# Side chains at a minibinder–dehydratase interface

The target is a dehydratase from Cellvibrionaceae, possibly one domain of it: MISGKEKDYFEDCELGETLRSNGRTVAEADIHQFAGLTGDWNPLHTDAEFAKKGLFGERIAHGPLIFSLGIGLSVQIPNALPKHFIAAYGIDRVRFTAPTKIGDTIYAQLEVVKLDAKDDNLGVVTTEVKVINQRDETVCSYLAKAAVARRPKS

The starting minibinder has 73 residues: GLRALAERHLRAVRAGDADEALAANREIYELDDRIEDTGEASEDDADYVVHPADSYLLDDGKWHAVFVQVVPR

The predicted pose of the binder on its target:
Amino acid sequence: MISGKEKDYFEDCELGETLRSNGRTVAEADIHQFAGLTGDWNPLHTDAEFAKKGLFGERIAHGPLIFSLGIGLSVQIPNALPKHFIAAYGIDRVRFTAPTKIGDTIYAQLEVVKLDAKDDNLGVVTTEVKVINQRDETVCSYLAKAAVARRPKS
Amino acid sequence: GLRALAERHLRAVRAGDADEALAANREIYELDDRIEDTGEASEDDADYVVHPADSYLLDDGKWHAVFVQVVPR
């Protein structure tokens, strides 16, 4: 795990700051729980015999499950956002770039890629999140945007 | 361009070549990101939209998993 530096306000964020979560192994139970929650019982995720004949040779996790786990892993990293975080500001460019198979371990790797002062009171921090497996393959990527308070004038 | 990459991706999917399919998939996203970042697209690339996918392609009665679709506008 690589934690963030302690930050109070938007101005304390640094372009290129890189963070990394602990690992999470994706179990069959995770896939079945997500299928049950969402209703997405597509055989690519849930039918081992069907998936055996597919491009990847075995069941693969739902893309949205892996995206959601990436959010959870990111939240677990200490000091990823400043103390005066206001709200999630949006998510852009969600991509799925490699399969996640049962037994794979995933990590969230974060990098601050844009700092956008919106006005005297508000800044938006854009973080590139890469969900990476134990083989150093990116399985999902997205841009997470956070609204953060600006430092008050003295 | 996007058309050539989409054809490469489809050929790899049909052939069951997972490594090539994933390589083409990543190159499609890299080009799409570059177009969005610069605002510069070739005339041919402007005719297409790239969709992130966790979806299926029906081809010759067979469903294939795909992570990207490139479709005409």

The site includes a nonpolar patch (target L55, F56, I60, F96, A98 and P99), two arginines (R93 and R95), and a more polar region around N42, H45 and G63. The binder's helix 2 runs from the patch to the arginines, while its loops and strands cover the rest.

All structures and outcomes here are computed, and none comes from an experiment. Each design is compared with the reference, the best design so far, and its substitutions are kept only if it ranks better.

## Along helix 2

L22W ranks about the same as the starting reference. Leucine packs against target F56, A98 and P99, and tryptophan also reaches F96 and T97. However, binder D54 loses contact with target P64, and binder F67 with A98, which may offset the gain.

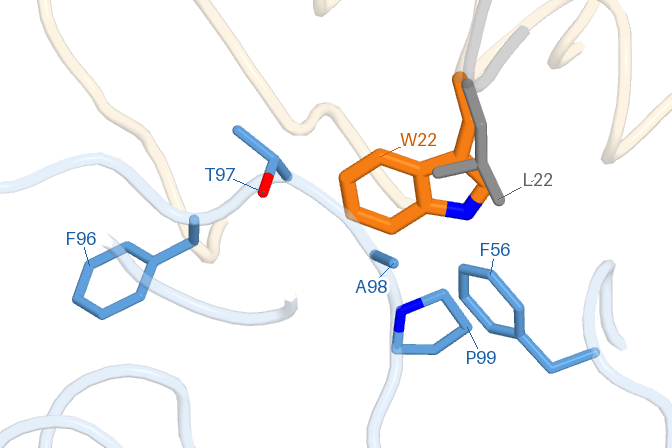
L22W beside target F56, F96, T97, A98 and P99, with the old side chain gray, the new one orange and target residues blue. Here and below, any dashes link polar atoms that lie close in one sampled model; some don't hold up in repeat predictions, and the text doesn't count them.

D32A with D33V is predicted to bind more weakly. Both aspartates form salt bridges to target R95, and D33 also pairs with R93. Without them, the binder cannot be placed reliably. Charge pairing probably matters here, though the two losses cannot be separated.

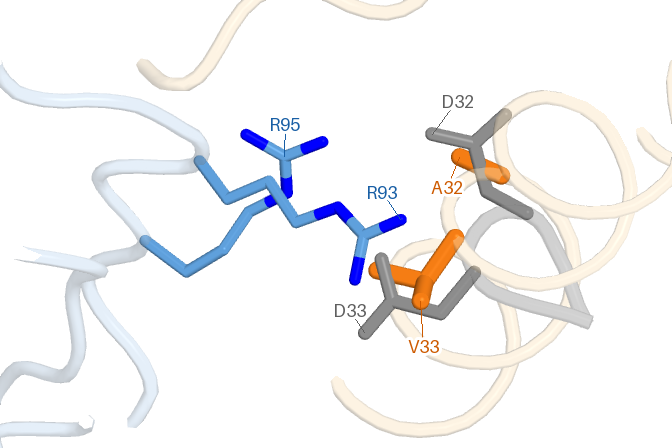
D32A and D33V with target R93 and R95.

L22F leaves predicted affinity essentially unchanged. The ring keeps leucine's partners and adds target T97, while binder D54 again loses P64. This spot seems to accept aromatic bulk without rewarding it.

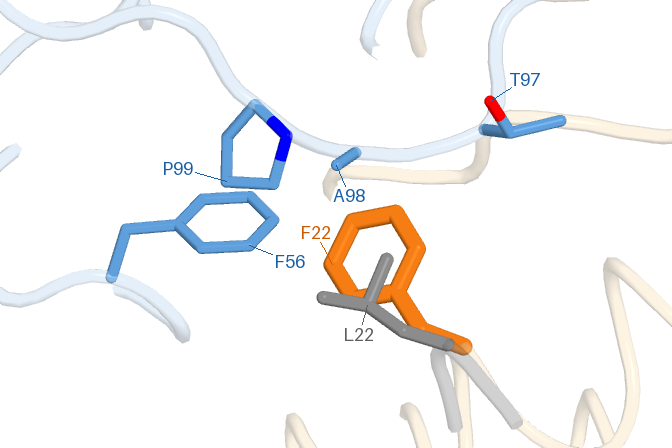
L22F with target F56, T97, A98 and P99.

V13A with Y29F also ranks level with the reference. Position 13, in helix 1, only grazes target L55 either way. Phenylalanine lies against target R95 and T97 as tyrosine does, suggesting that the hydroxyl is dispensable.

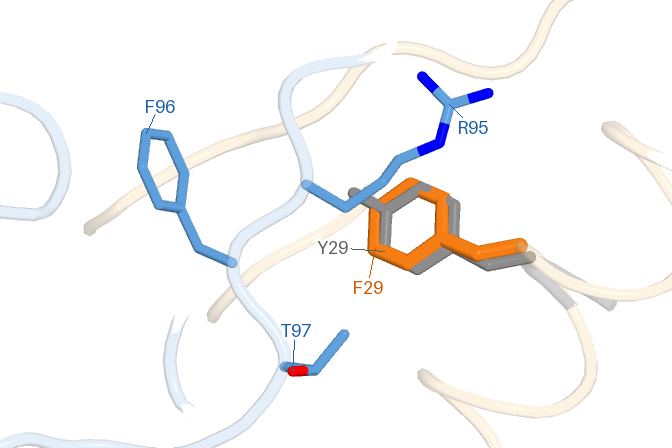
Y29F with target R95, F96 and T97.

## The loops, strands and neighboring helix

V66F is more likely to bind, by the model, and becomes the reference. Neither side chain at this loop position touches the target consistently. Binder Y56 even loses target N42 and L44, and binder D54 loses P64, so the contacts do not explain the gain.

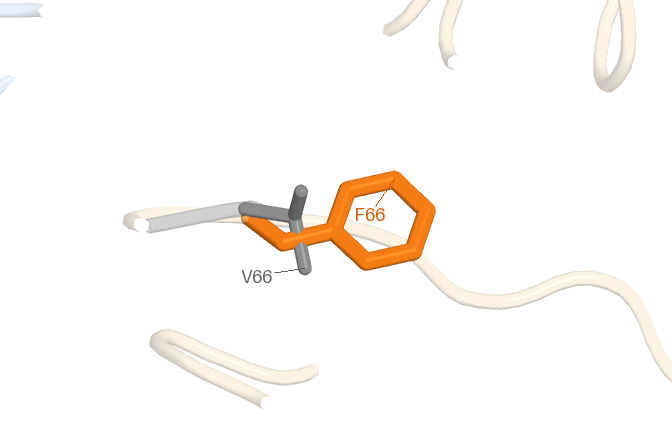
V66F, with no target residue near enough to draw.

D17I with D54N makes no clear difference to the ranking. Loop position 17 merely brushes target L55 before and after. Asparagine keeps aspartate's hydrogen bond to the target G63 backbone and adds one to H45, so a neutral amide appears acceptable in this loop.

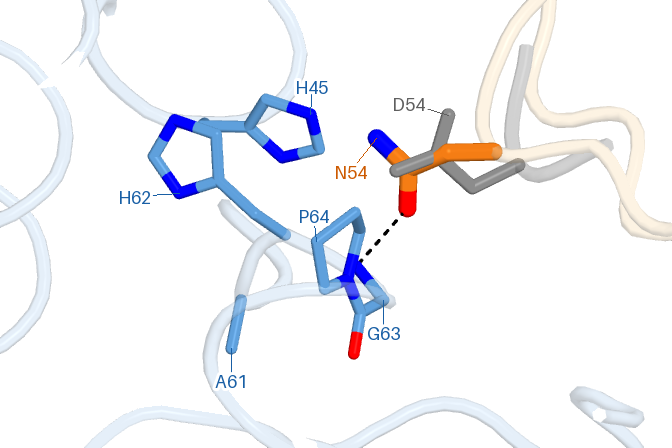
D54N with target H45, A61, H62, G63 and P64.

L58I is an equally good predicted binder. This strand 2 position has no lasting target contact with either isomer, consistent with the flat result.

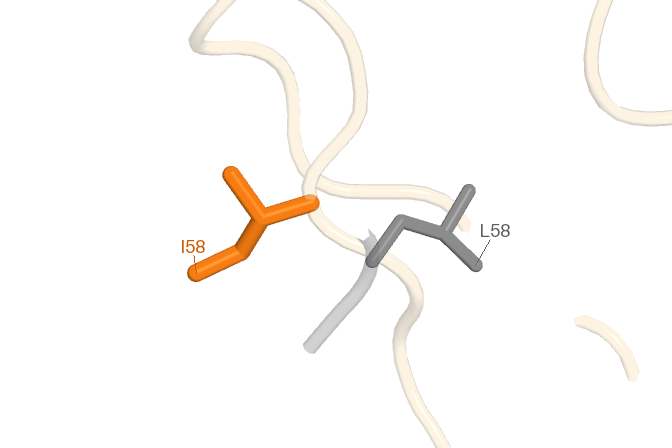
L58I, with no target residue within drawing range.

Y29M lowers predicted affinity. Methionine still meets target R95 and T97, so the partners alone do not explain the drop. Since phenylalanine is tolerated, a flat ring may suit the arginine better than a flexible chain does.

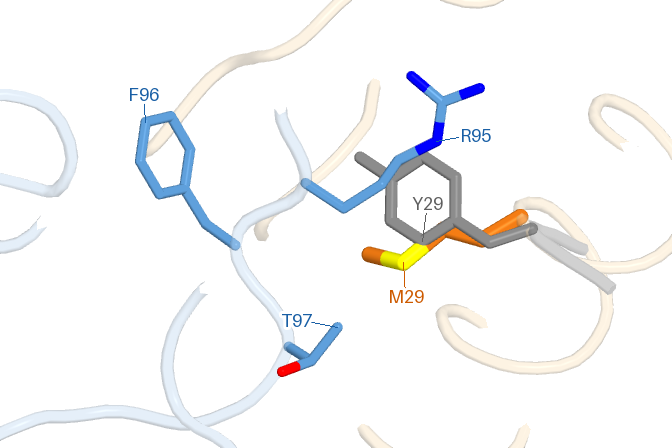
Y29M with target R95, F96 and T97.

N25H with S55Y ranks worse. In helix 2, asparagine lightly touches target F96 and T97, and histidine only F96. In strand 2, serine skims target N42 and L44, whereas tyrosine packs against both, reaches H45 and hydrogen-bonds to D40. Binder F66 also takes over F56 and F96 from its neighbor F67. Neither substitution can be singled out, but new contacts evidently need not help.

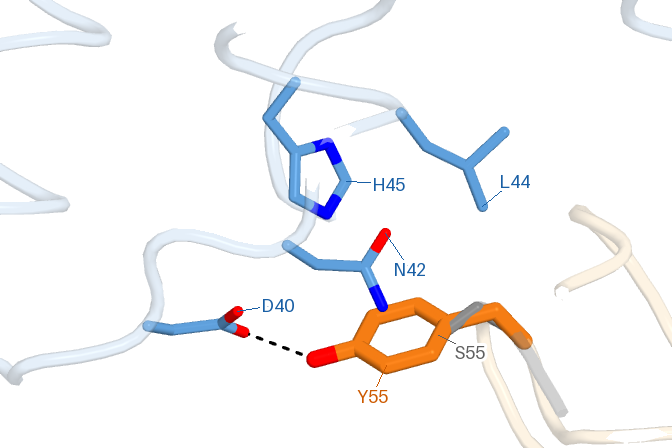
S55Y with target D40, N42, L44 and H45.

## Around the nonpolar patch

L22V with E36L is predicted to bind more tightly, and both substitutions enter the reference. The shorter valine keeps target F56 but loses P99. Farther along helix 2, leucine gives up glutamate's salt bridge to target R93 while still lying against it, plausibly along its nonpolar stem. Binder F66 gains target F56 as F67 withdraws from F56, F96 and A98, and binder R26 gains a hydrogen bond to the T138 backbone. This comparison alone cannot divide the credit.

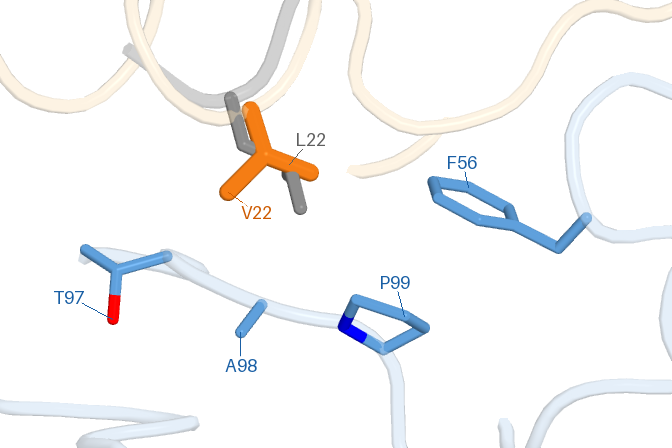
L22V with target F56, T97, A98 and P99.

A18V is a poorer predicted binder. Both side chains sit in helix 2 against target L55 and F56, but with valine here, binder V22 loses F56 and W63 loses P43. The branched side chain may crowd a close fit and shift its neighbors.

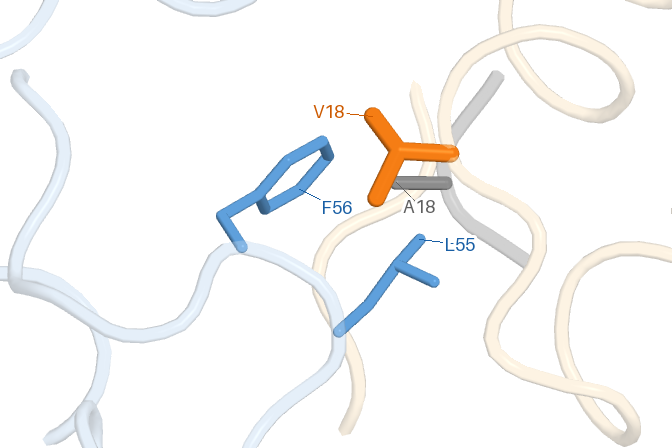
A18V with target L55 and F56.

F66R is less likely to bind, by the model. In this reference, F66 rests on target F56 and the stretch from F96 to P99. Arginine makes no stable contact, and binder F67 moves back onto the patch. A charged side chain probably suits these nonpolar surroundings poorly.

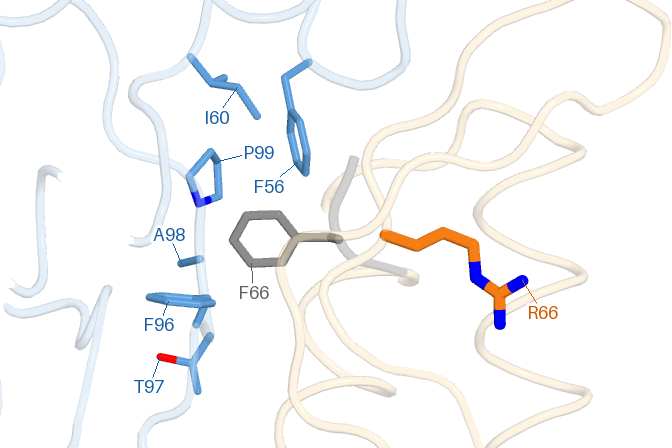
F66R with target F56, I60, F96, T97, A98 and P99.

D54F with F66I ranks far worse. Phenylalanine at 54 touches target P64 and F96 but cannot make aspartate's hydrogen bond to the G63 backbone. Isoleucine at 66 leaves the patch, and binder W63 loses target N42, P43 and L44. Either substitution could be responsible.

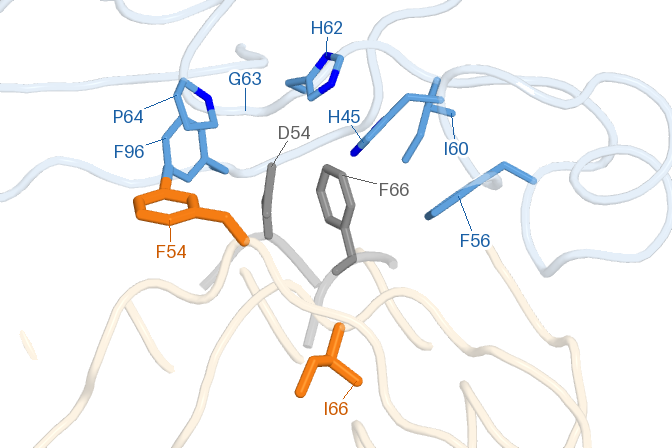
D54F and F66I with target H45, F56, I60, H62, G63, P64 and F96.

V22L is predicted to bind much more tightly and gives the next reference. Leucine again spans target F56 and P99, which suggests that valine is too short. Binder P52 gains target V94, and binder D54 gains a hydrogen bond to H45 despite nearing the like-charged D40. The design now differs from the V66F reference only by E36L, so that substitution accounts for the net advance between them.

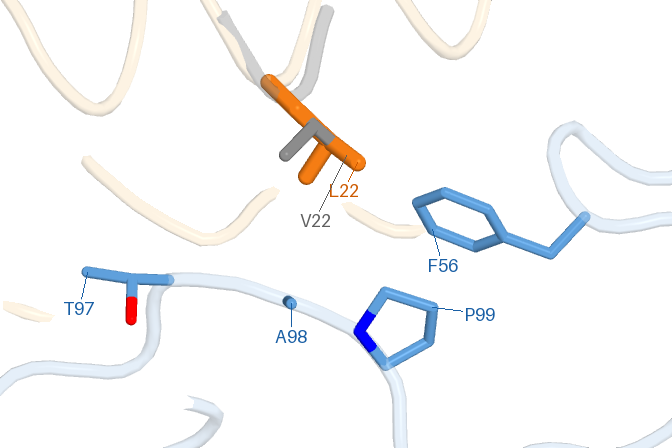
V22L with target F56, T97, A98 and P99.

## The arginines and the polar region

L36I with D54E has far lower predicted affinity. Isoleucine keeps leucine's contact with target R93. Glutamate retains H62 and the G63 hydrogen bond, but loses the bond to H45 and remains near the negative D40. Its extra length may fit poorly, although isoleucine, which favors helices less than leucine, could also contribute.

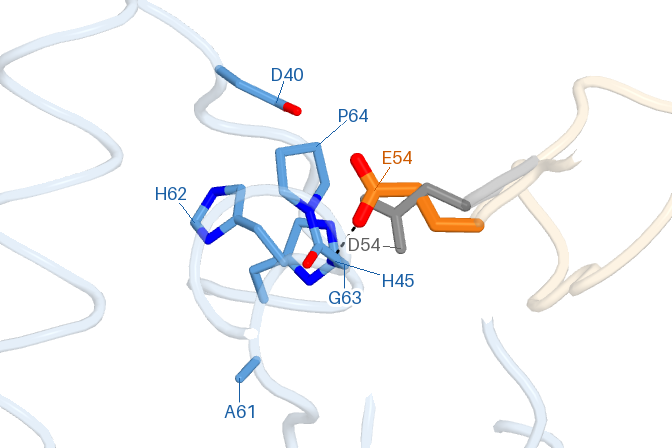
D54E with target D40, H45, A61, H62, G63 and P64.

G16N with D37M is a much poorer predicted binder. Where the loop glycine hardly reaches target L55, asparagine hydrogen-bonds to its backbone. In helix 2, methionine gives up aspartate's salt bridge to target R93 and finds no other partner, while binder D54 loses H45 and H62. The missing charge or the loss of glycine's backbone freedom could be to blame.

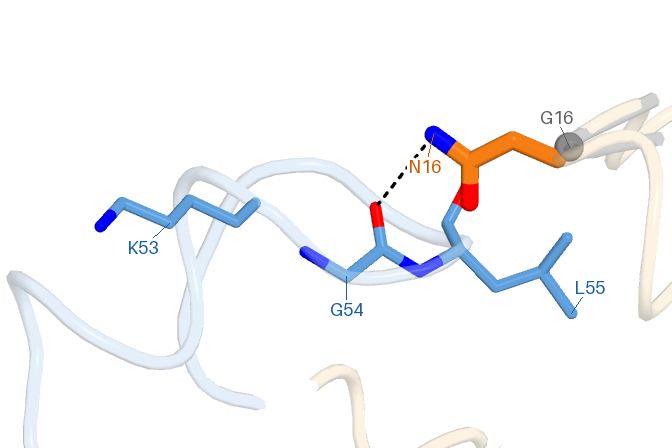
G16N with target K53, G54 and L55.

D32A with H64Y is far less likely to bind, by the model. Alanine removes the salt bridge to target R95, while position 64 in strand 3 remains only just in reach of L44. The lost bridge is the likelier cause, as both designs containing D32A rank worse, but neither tests it alone.

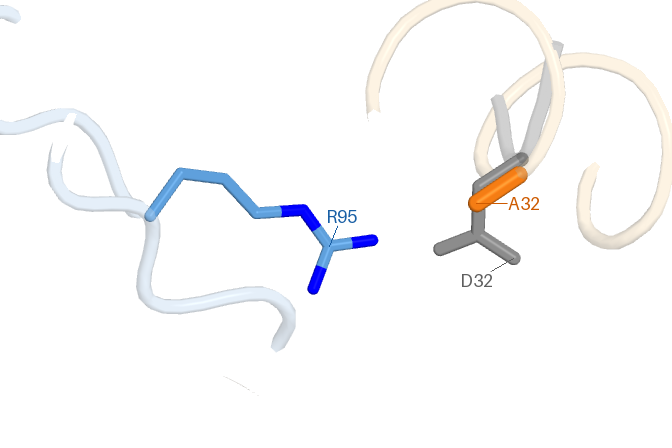
D32A with target R95.

Y29I with W63Q is predicted to bind much more weakly. Isoleucine keeps target R95 but loses T97. In strand 3, tryptophan covers target N42, P43, L44 and F50, and the smaller, polar glutamine holds none of them. Losing either ring could matter.

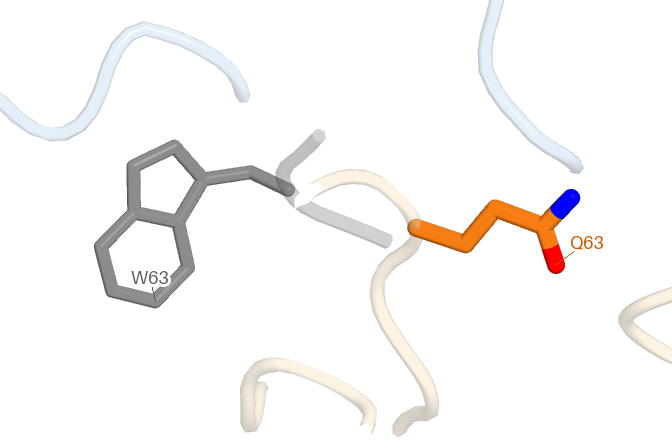
W63Q, with the old binder laid onto the new pose and no target residue near enough to draw.

## What this target wants

The best design carries E36L and V66F, ranks far better than the start and has a confidently predicted interface: GLRALAERHLRAVRAGDADEALAANREIYELDDRILDTGEASEDDADYVVHPADSYLLDDGKWHAFFVQVVPR

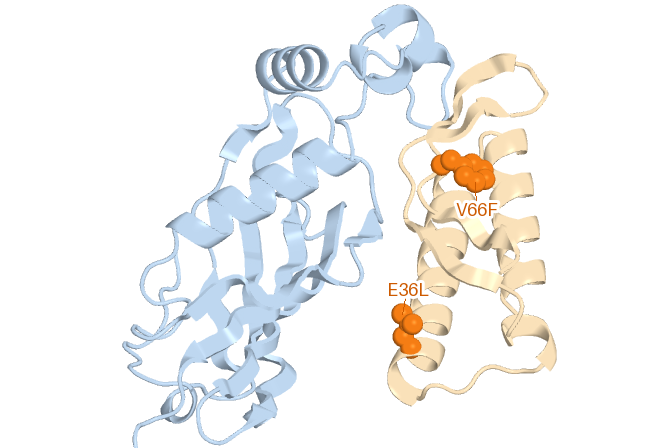
The final complex, with the target pale blue, the binder pale orange and side chains that differ from the start as orange spheres.

On the target's nonpolar patch, the predictions favor a small alanine at binder position 18 and leucine at 22, supported by A65 and F67. Aromatics at 22 bring no gain, and valine is best avoided at both 18 and 22. Phenylalanine is preferred at 66, although F67 holds the patch in the final model, so its benefit may be indirect.

Along target R93 and R95, the predictions favor an aromatic ring at binder position 29 and leucine over glutamate at 36. They also support keeping aspartates at 32, 33 and 37, though these are only changed alongside other substitutions.

Around target H45 and G63, binder position 54 appears to need a short hydrogen-bonding side chain, aspartate or asparagine, while W63 covers N42 to L44 and F50. Designs that enlarge 54 or 55, or replace W63, rank worse, again in paired changes. Overall, the predictions favor side chains matched in size and polarity to their spot over those that simply touch more of the target.